A tryptophan on a helix is the landmark of this site, on a toxin from Desulfovibrionaceae. The site spans helices and strands, and the binder is a nanobody. All structures and changes in binding described here come from computer models, and none has been checked by experiment.

The target sequence is: MAKVRITAAAKAHLLDIWAYTEAAWGASQADVYLKDIGAAFDRLAHTPHLGKARPEIHNDYRSLPVKIHVIFYTVTNSATNSVTFVNIIGVLHAKMDVAGRI

The starting nanobody is: QVQLVESGGGSVQAGGSLRLSCAASGSTDSIFMMAWFRQAPGKGREGVAVIVGRTFYADAVKGRFTISQDNAKNTLYLQMNSLKPEDTAMYYCAAATRVTSVRRLLRPETYQYWGQGTQVTVSS

Predicted structure:
């Protein structure tokens, strides 16, 4: 089971998503939506290569859709430590142009 | 497993300053956010400040307290200035490993890991 690491940029994306969904749908729905994203992180911890490879963005990038957002991440392996990391690089709206944003 | 150890508490006169530190060890890569809480005698544990990509503060401490962290040292700080007698409490460092909403940042139920606390006493 891989360890999930979340960059500061990705944390800021998540706070913005919460603010947007709270304004649009109310606090209860925003909580559910953020839980869905958290559950997707858990899925990536169990299956790091679940997402689609995105070499057109960056050689190491992968993506996994969650509702109207897309998780962008990398997978790194420490052969010395036998530890796999899922590095969450960003969580962006599905209609957003990702070039230069991650 | 995350372990948290607070330090820097003590006694100070009103108007004084203290800087609290919290050393994190163990599986620190799993930490999503860190926070300071406090508990005065006979009261519930209340949120003071949170750091998660940005900072959030309880109204009672805005402008007086500053939360910060040094990721290289896995250390969380709370700079407390202009201390008042009502700031007297046991101060706890806390860490959460799950994504959560903004409204839950200052709620103790959100946090899975806790230090043992450091006492801050502010005299009149």
């Amino acid at each position: 089971m891989a360890k999930v690491r979340i960059t500061a940029a990705a944390k800021a994306h998540l706070l913005d998503i919460w603010a947007y969904t709270e304004a649009a749908w109310g606090a209860s729905q925003a909580d559910v939506y953020l839980k869905d994203i958290g559950a997707a992180f858990d899925r990536l911890a169990h299956t790091p290569h679940l997402g689609k490879a995105r070499p057109e963005i960056h050689n190491d990038y992968r993506s996994l859709p969650v509702k109207i957002h897309v998780i962008f991440y990398t997978v790194t392996n420490s052969a010395t430590n036998s530890v796999t990391f899922v590095n969450i690089i960003g969580v962006l709206h599905a209609k957003m142009d990702v070039a230069g944003r991650i | 497993q995350v372990q948290l150890v607070e330090s820097g508490g003590g006694s100070v006169q009103a108007g004084g300053s203290l800087r609290l530190s919290c050393a994190a060890s163990g599986s620190t890569d799993s930490i999503f956010m860190m926070a300071w809480f406090r508990q005065a005698p006979g009261k519930g544990r209340e949120g003071v400040a949170v750091i998660v990509g940005r900072t959030f503060y309880a109204d009672a401490v805005k402008g007086r307290f500053t939360i910060s962290q040094d990721n290289a040292k896995n250390t969380l700080y709370l700079q407390m200035n202009s201390l008042k007698p009502e700031d007297t409490a046991m101060y706890y460092c806390a860490a959460a490993t799950r994504v959560t909403s903004v409204r839950r940042l200052l709620r103790p139920e959100t946090y899975q890991y806790w230090g043992q606390g450091t006492q801050v006493t502010v005299s009149s």

Residues are numbered sequentially along each chain, without an antibody numbering scheme. Each step mutates the best nanobody so far, called the template, and is judged against it. Mutations are always in the binder, whose three binding loops are CDR1, CDR2 and CDR3.

Problem. Gly53, in CDR2, only grazes the target's Ala8 and Lys11. Does Gly53Ala weaken the interaction?

Solution. No, the interaction is predicted to tighten. Ala53 rests against the target's Lys11 and Ala12. Its methyl group probably fills a small gap beside the helix, and alanine also limits the backbone freedom that glycine allows. This variant becomes the template.

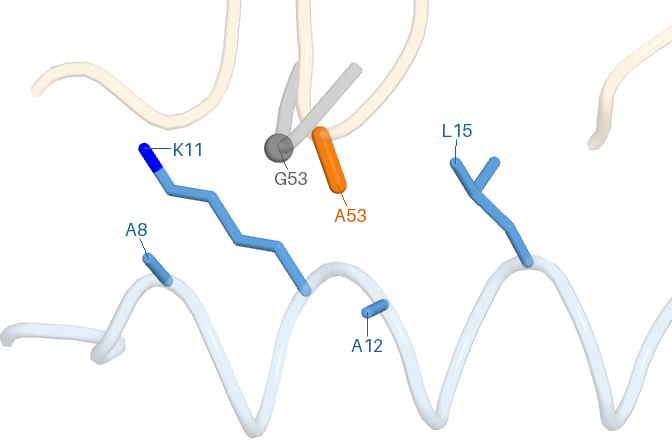
Gly53Ala near the target's Ala8, Lys11, Ala12 and Leu15, with the old side chain in gray, the new one in orange and target residues in blue. Here and below, any dashes link polar atoms that lie close in one sampled model; the text goes by what most predictions agree on, which may be fewer bonds.

Problem. In CDR3, Ser101 touches the target's Trp18 and hydrogen-bonds to its Asp31, while Val102 leans on the same tryptophan. Classify Ser101Ile with Val102Ile as affinity-enhancing, affinity-reducing or neutral.

Solution. Affinity-reducing, by prediction, so the template stays. Ile101 adds contact with the target's Leu34, and Ile102 with its Leu15, but the hydrogen bond disappears. Placing a hydrocarbon where a hydroxyl met a carboxylate may cost more than the extra packing earns, though the two mutations are not separated here.

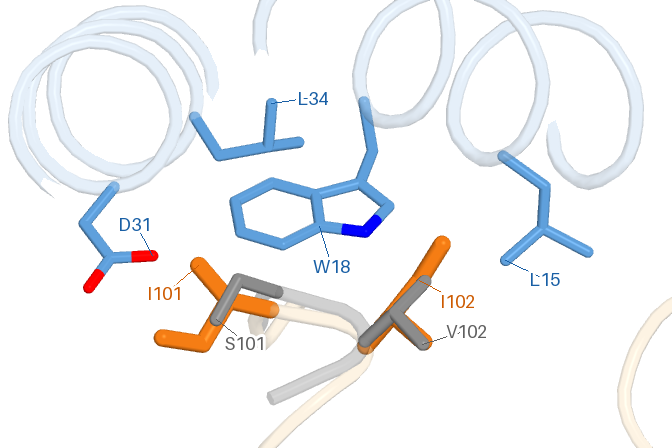
Ser101Ile and Val102Ile beside the target's Leu15, Trp18, Asp31 and Leu34.

Problem. Phe32, in CDR1, lies against the target's Ile6, Lys11 and Leu14, with a backbone hydrogen bond to that lysine. Compared with the template, does Phe32Met improve binding?

Solution. No, predicted binding declines sharply, and the mutation is dropped. The model finds no reliable placement for the nanobody. Methionine is hydrophobic too, but its flexible chain may be a poor substitute for a broad, rigid ring.

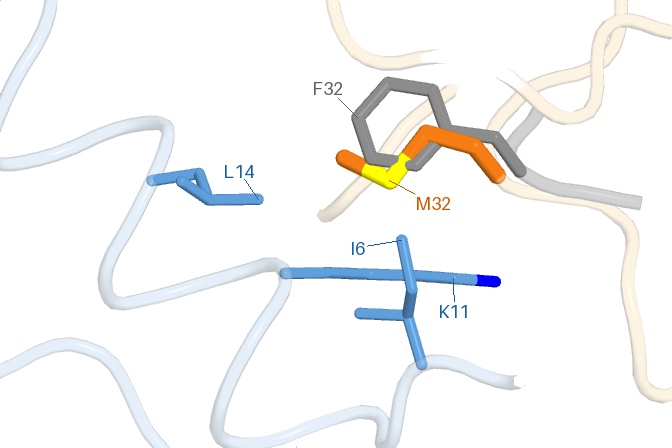
Phe32Met with the target's Ile6, Lys11 and Leu14.

Problem. Phe32Met now comes with Ala53Gly, altering both the ring on the target's Ile6, Lys11 and Leu14 and the methyl on its Lys11 and Ala12. Is the pair an upgrade?

Solution. No, more of a sidegrade in the model, and the template stays. The nanobody shifts, Met32 keeps only the target's Ile6, and Gly53 barely reaches the helix. Binder residues Asp29, Arg54 and Val99 also lose packing. Glycine may permit a different seating that tolerates methionine, but the contacts do not explain why this fares so much better than Phe32Met alone.

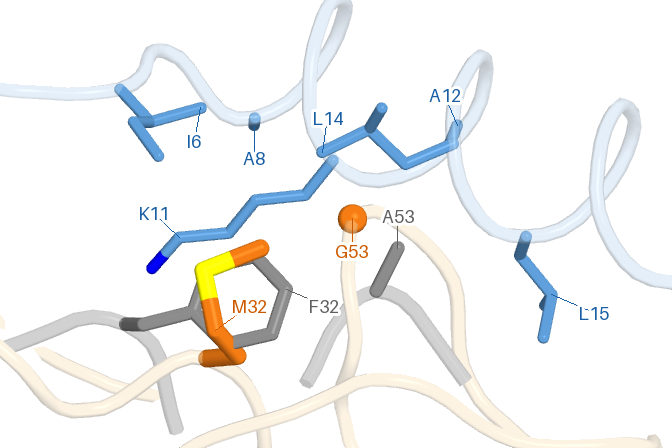
Phe32Met and Ala53Gly near the target's Ile6, Lys11, Ala12 and Leu14.

Problem. Arg54, in CDR2, touches the target's Leu15 and forms a salt bridge with its Asp16. Arg104, in CDR3, pairs with the target's Asp31. Is Arg54Ala with Arg104Lys bad news for binding?

Solution. Yes, the prediction is bad news, and neither is kept. No dependable pose emerges. Alanine cannot reach an aspartate as arginine does, while lysine keeps the charge but offers fewer hydrogen-bonding options. Either change could be responsible.

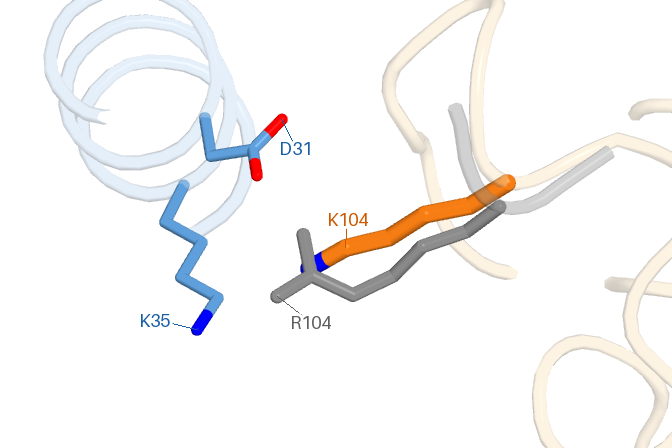
Arg104Lys near the target's Asp31 and Lys35.

Problem. In CDR1, Asp29 forms a salt bridge with the target's Arg5, and Ser30 brushes its Val4. In CDR3, Val102 contacts the target's Trp18. Do Asp29Asn, Ser30Thr and Val102Ile together weaken the interaction?

Solution. No, the modeled interaction is essentially unaffected, so the template stands. Asn29 still touches the target's Arg5 without the charge pairing, Thr30 meets its Lys3, and Ile102 stays on its Trp18. Small gains and losses may cancel. This result also casts suspicion on Ser101Ile in the earlier pair that included Val102Ile.

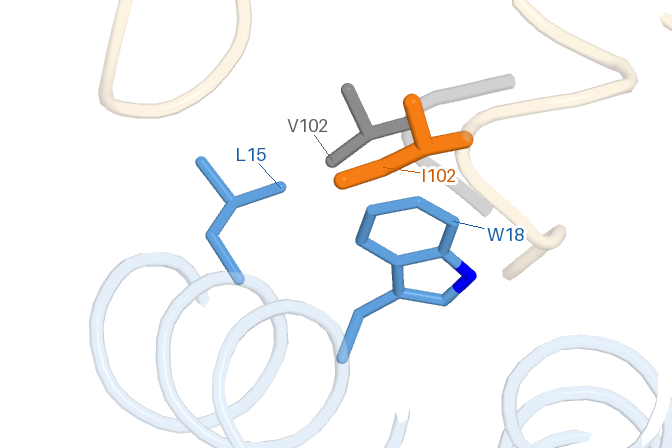
Val102Ile beside the target's Leu15 and Trp18.

Problem. In CDR3, Val99 contacts the target's Leu14, Leu34 and Phe41, while Thr100 scarcely reaches its Leu34. Classify Val99Trp with Thr100Ser as affinity-enhancing, affinity-reducing or neutral.

Solution. Predicted to be affinity-enhancing, and both are carried forward. Trp99 lies on the target's Leu34 and Gly38, while Ser100 has no persistent contact. A glycine leaves open space on a helix face, which a flat indole ring could cover. That is a plausible source of the gain, although the serine's share is unknown.

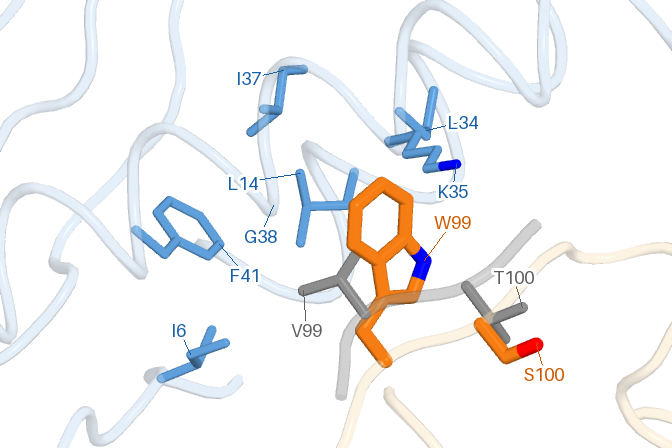
Val99Trp and Thr100Ser near the target's Leu14, Leu34, Gly38 and Phe41.

Problem. Phe56, in CDR2, rests on the target's Leu15. Arg103, in CDR3, lies along the target's Trp18 and Ala27 and pairs with its Asp31. Does Phe56Ile with Arg103Lys bind better than the template?

Solution. No, computed binding falls steeply, and the pair is discarded. The complex has no trustworthy pose. Each mutation keeps a general character, hydrophobic or positive, while giving up a flat group. Shape may therefore matter at one or both positions.

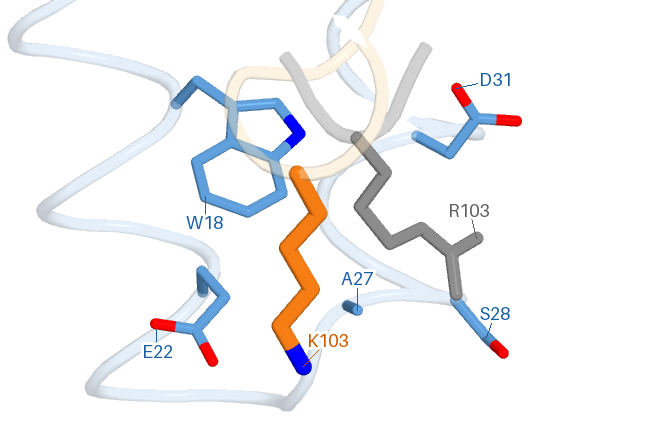
Arg103Lys near the target's Trp18, Ala27 and Asp31.

Problem. The binder's Ile31, in CDR1, skims the target's Lys11. Val102 and Arg103 both touch the target's Trp18, and the arginine also contacts its Ala27 and pairs with its Asp31. Is the combination of Ile31Leu, Val102Leu and Arg103Ser an upgrade?

Solution. Yes, a predicted upgrade, and it becomes the template. Leu31 makes a backbone hydrogen bond to the target's Lys11. Leu102 spans the target's Trp18 and Leu34, and both its backbone and Ser103 hydrogen-bond to the target's Asp31. Elsewhere, Ser30 and Trp99 gain hydrogen bonds to the target's backbone at Val4 and Leu34, respectively. The loops seem to settle more snugly, with neutral hydrogen bonds replacing a salt bridge, but no single mutation can claim the credit.

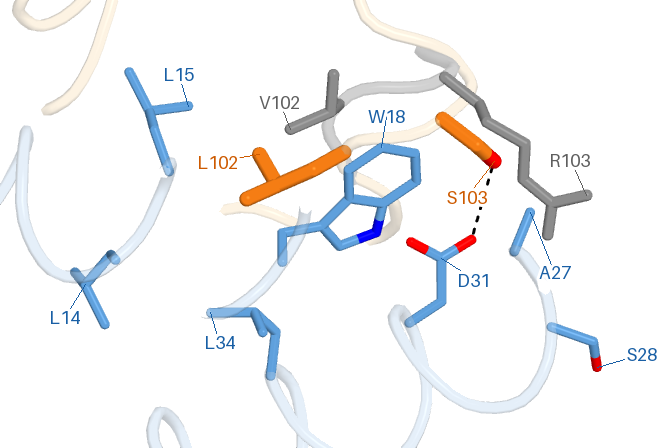
Arg103Ser and Val102Leu beside the target's Trp18, Asp31 and Leu34.

Problem. Leu102 packs against the target's Trp18 and Leu34, and its backbone bonds to the target's Asp31. Is Leu102Ile bad news for binding?

Solution. Yes, very bad news in the model, so leucine stays. Ile102 touches the target's Trp18 and Ala19, losing Leu34 and the hydrogen bond. Trp99 moves toward the target's Leu15 and Trp18, and both it and Ser30 lose their bonds to the target's backbone. Isoleucine, like valine, branches right next to the backbone, which may prevent the seating that leucine allows. That would also fit the lack of gain from Val102Ile in earlier combinations.

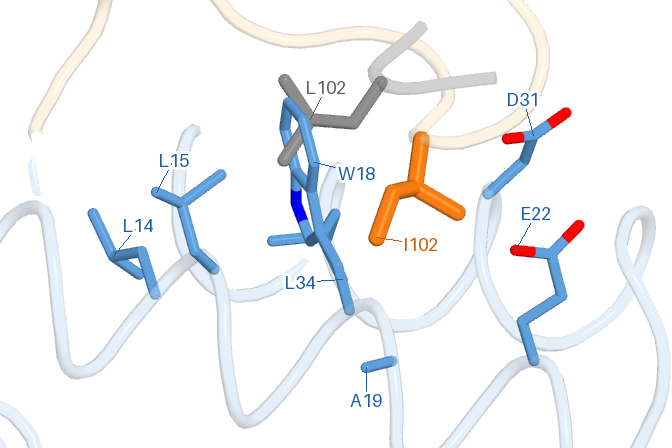
Leu102Ile among the target's Trp18, Ala19, Asp31 and Leu34.

Problem. Phe32 still contacts the target's Ile6, Lys11 and Leu14. Does Phe32Gly weaken the interaction?

Solution. Yes, the predicted interaction weakens greatly, and the template is retained. The nanobody cannot be placed with confidence. Glycine could in principle keep the backbone hydrogen bond, but it probably leaves the hydrophobic patch uncovered and loosens the loop.

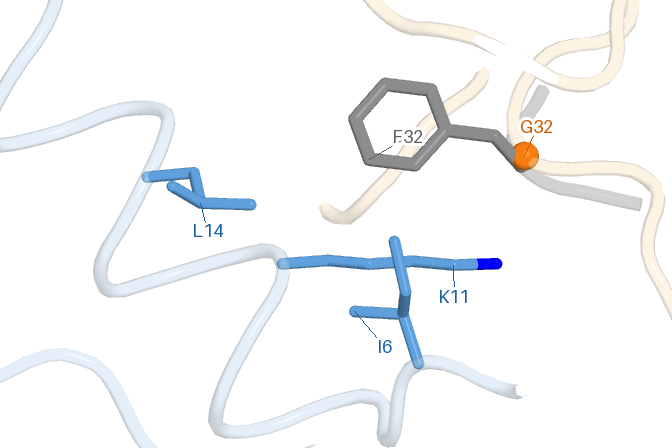
Phe32Gly with the target's Ile6, Lys11 and Leu14.

Problem. Phe32 covers the target's Ile6, Lys11 and Leu14, while Arg54 touches its Leu15 and pairs with its Asp16. Classify Phe32Glu with Arg54Phe as affinity-enhancing, affinity-reducing or neutral.

Solution. Strongly affinity-reducing, as computed, and neither is adopted. No convincing complex forms in the model. Glutamate brings a charge to a largely nonpolar patch, and phenylalanine cannot make a salt bridge. Since changes at position 32 can be this damaging alone, the step says little about Arg54Phe.

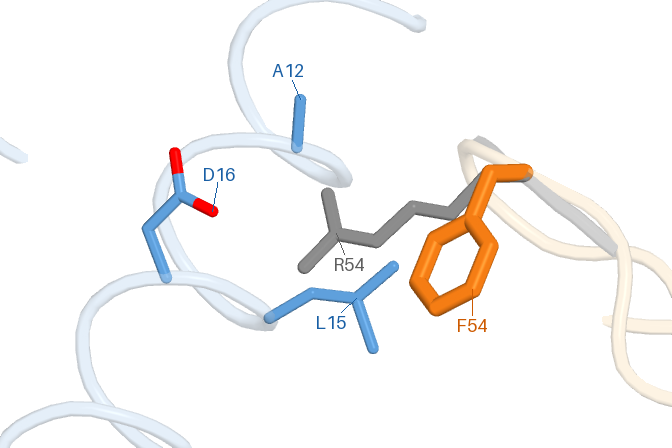
Arg54Phe, overlaid on the template's pose, near the target's Ala12, Leu15 and Asp16.

Problem. Ser30 hydrogen-bonds to the backbone of the target's Val4, and Ser101 to the target's Asp31. Does Ser30Val with Ser101Gly improve on the template's binding?

Solution. No, binding is expected to decline markedly, and both serines stay. Val30 touches the target's Lys3, while Gly101 hardly contacts anything. Arg104 gains a salt bridge to the target's Asp31, but Arg98 loses one to its Asp42, and Trp99 and Leu102 lose hydrogen bonds. With so many losses in CDR3, the Ser101 hydroxyl may help position that loop, though the valine could contribute too.

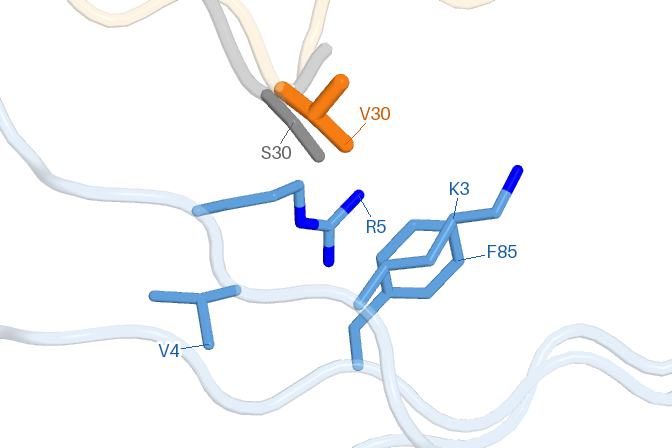
Ser30Val beside the target's Lys3, Val4, Arg5 and Phe85.

Problem. Phe56 contacts the target's Leu15, while Ser103 touches its Trp18 and hydrogen-bonds to its Asp31. Is Phe56Ser with Ser103Val an upgrade?

Solution. No, a large predicted downgrade, which leaves the template unchanged. Ser56 has no lasting contact. Val103 stays on the target's Trp18, but neither it nor Leu102 bonds to the aspartate. The pair removes hydrophobic cover in one place and a polar partner in another, and both losses may count.

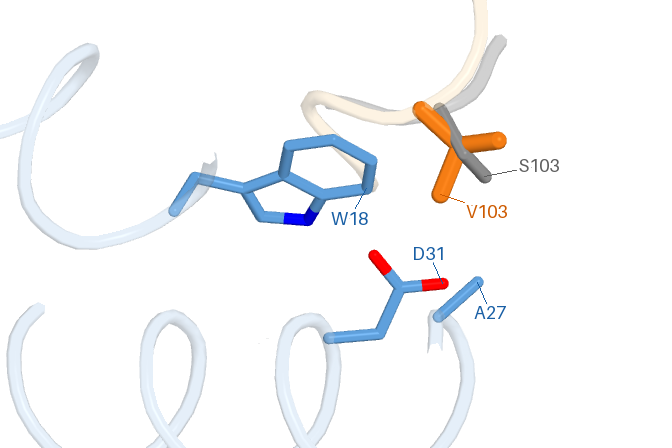
Ser103Val near the target's Trp18, Ala27 and Asp31.

Problem. Ser30 bonds to the target's backbone at Val4, and Val52, in CDR2, contacts the target's Lys11 and Leu15. Is Ser30Met with Val52Ile bad news for binding?

Solution. No, the prediction is good news, and this becomes the template. Met30 gives up the hydrogen bond but lies against the target's Lys3 and Arg5, and Asp29 regains its salt bridge to that arginine. Ile52 keeps valine's partners. Methionine may suit the long hydrocarbon stems of these charged residues, and isoleucine may fill its space better, but their contributions are not separated.

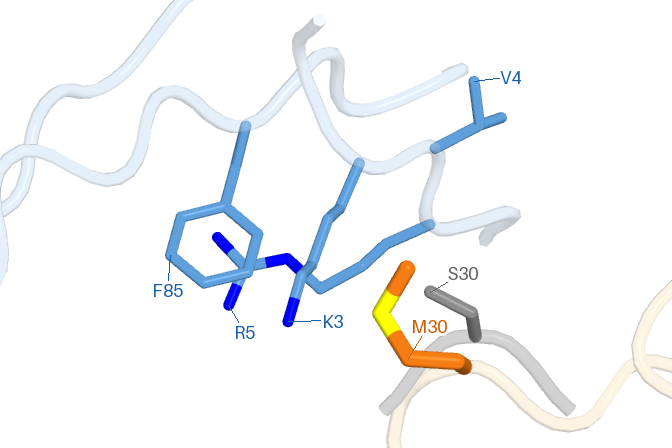
Ser30Met beside the target's Lys3, Val4, Arg5 and Phe85.

Problem. Leu31 makes a backbone hydrogen bond to the target's Lys11. Trp99 now contacts the target's Leu14, Leu34, Gly38 and Phe41 and bonds to the backbone of that Leu34. Does Leu31Arg with Trp99Phe weaken the interaction?

Solution. Yes, it weakens the modeled interaction considerably, and the pair is rejected. Phe99 keeps those neighbors and adds the target's Ile6 and Ile37, but it has no ring NH to donate. Arg31 only grazes the target's lysine, Met30 slips off its Arg5, and Arg98 loses a bond to its Gly38 backbone. Lost hydrogen bonds, and perhaps repulsion between arginine and lysine, seem to outweigh the wider packing.

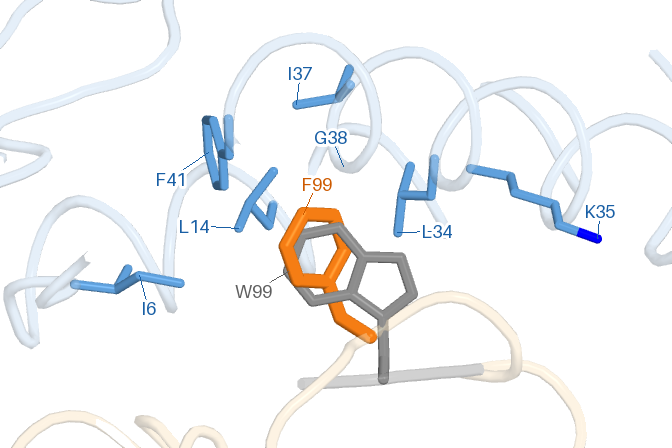
Trp99Phe among the target's Ile6, Leu14, Leu34, Ile37, Gly38 and Phe41.

Problem. Phe32 retains its contacts with the target's Ile6, Lys11 and Leu14. Classify Phe32Ala as affinity-enhancing, affinity-reducing or neutral.

Solution. Severely affinity-reducing, by prediction, so phenylalanine stays. The model yields no credible pose. A methyl group is probably too small to cover the patch that the ring spans.

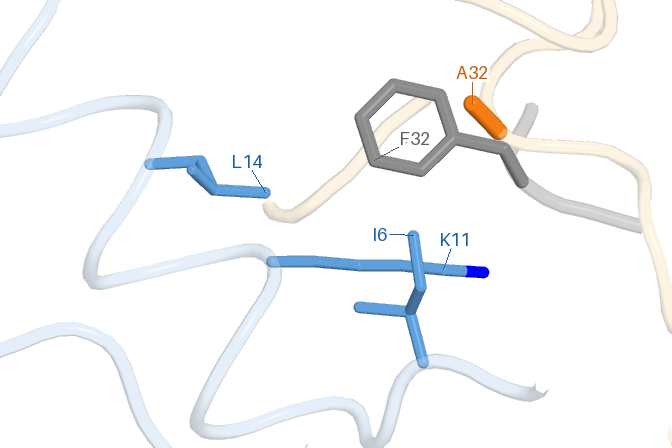
Phe32Ala with the target's Ile6, Lys11 and Leu14.

The best design overall carries Ser30Met, Ile31Leu, Val52Ile, Gly53Ala, Val99Trp, Thr100Ser, Val102Leu and Arg103Ser. It is predicted to bind far better than the starting nanobody, with a confidently modeled interface.

Its sequence is: QVQLVESGGGSVQAGGSLRLSCAASGSTDMLFMMAWFRQAPGKGREGVAVIIARTFYADAVKGRFTISQDNAKNTLYLQMNSLKPEDTAMYYCAAATRWSSLSRLLRPETYQYWGQGTQVTVSS

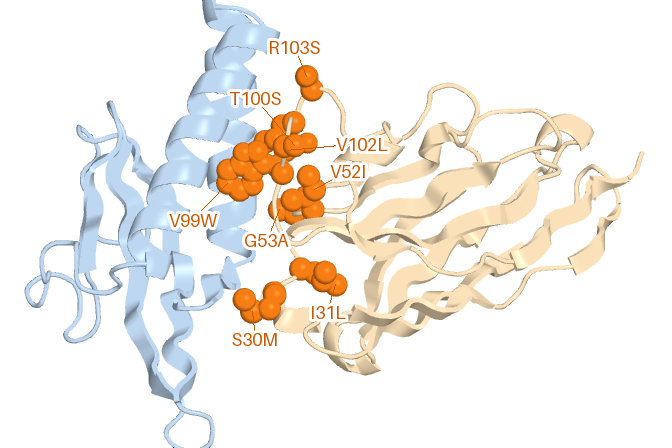
The final complex, with the target in pale blue, the binder in pale orange and side chains that differ from the start as orange spheres.

For this target, the predictions favor close-fitting hydrophobic side chains bordered by well-placed polar groups. The clearest preferences, seen through single mutations, are phenylalanine at binder position 32 for the target's Ile6, Lys11 and Leu14, alanine at 53 against its Lys11 and Ala12, and leucine at 102 across its Trp18 and Leu34.

Evidence from combined mutations favors tryptophan at 99, covering the target's Gly38 and bonding to its backbone, and small hydroxyl side chains at 101 and 103 for its Asp31. It also supports methionine at 30 along the target's strand, leucine at 31 by its Lys11, and isoleucine at 52 and phenylalanine at 56 on its Leu15. At the edges, Asp29, Arg54 and Arg98 complement the target's Arg5, Asp16 and Asp42, though the first pairing appears dispensable.

The models argue against shrinking Phe32, putting isoleucine at 102, or removing the hydrogen-bond donors at 99, 101 and 103. Extra hydrophobic contact is not predicted to pay when it costs the hydrogen bonds around CDR3.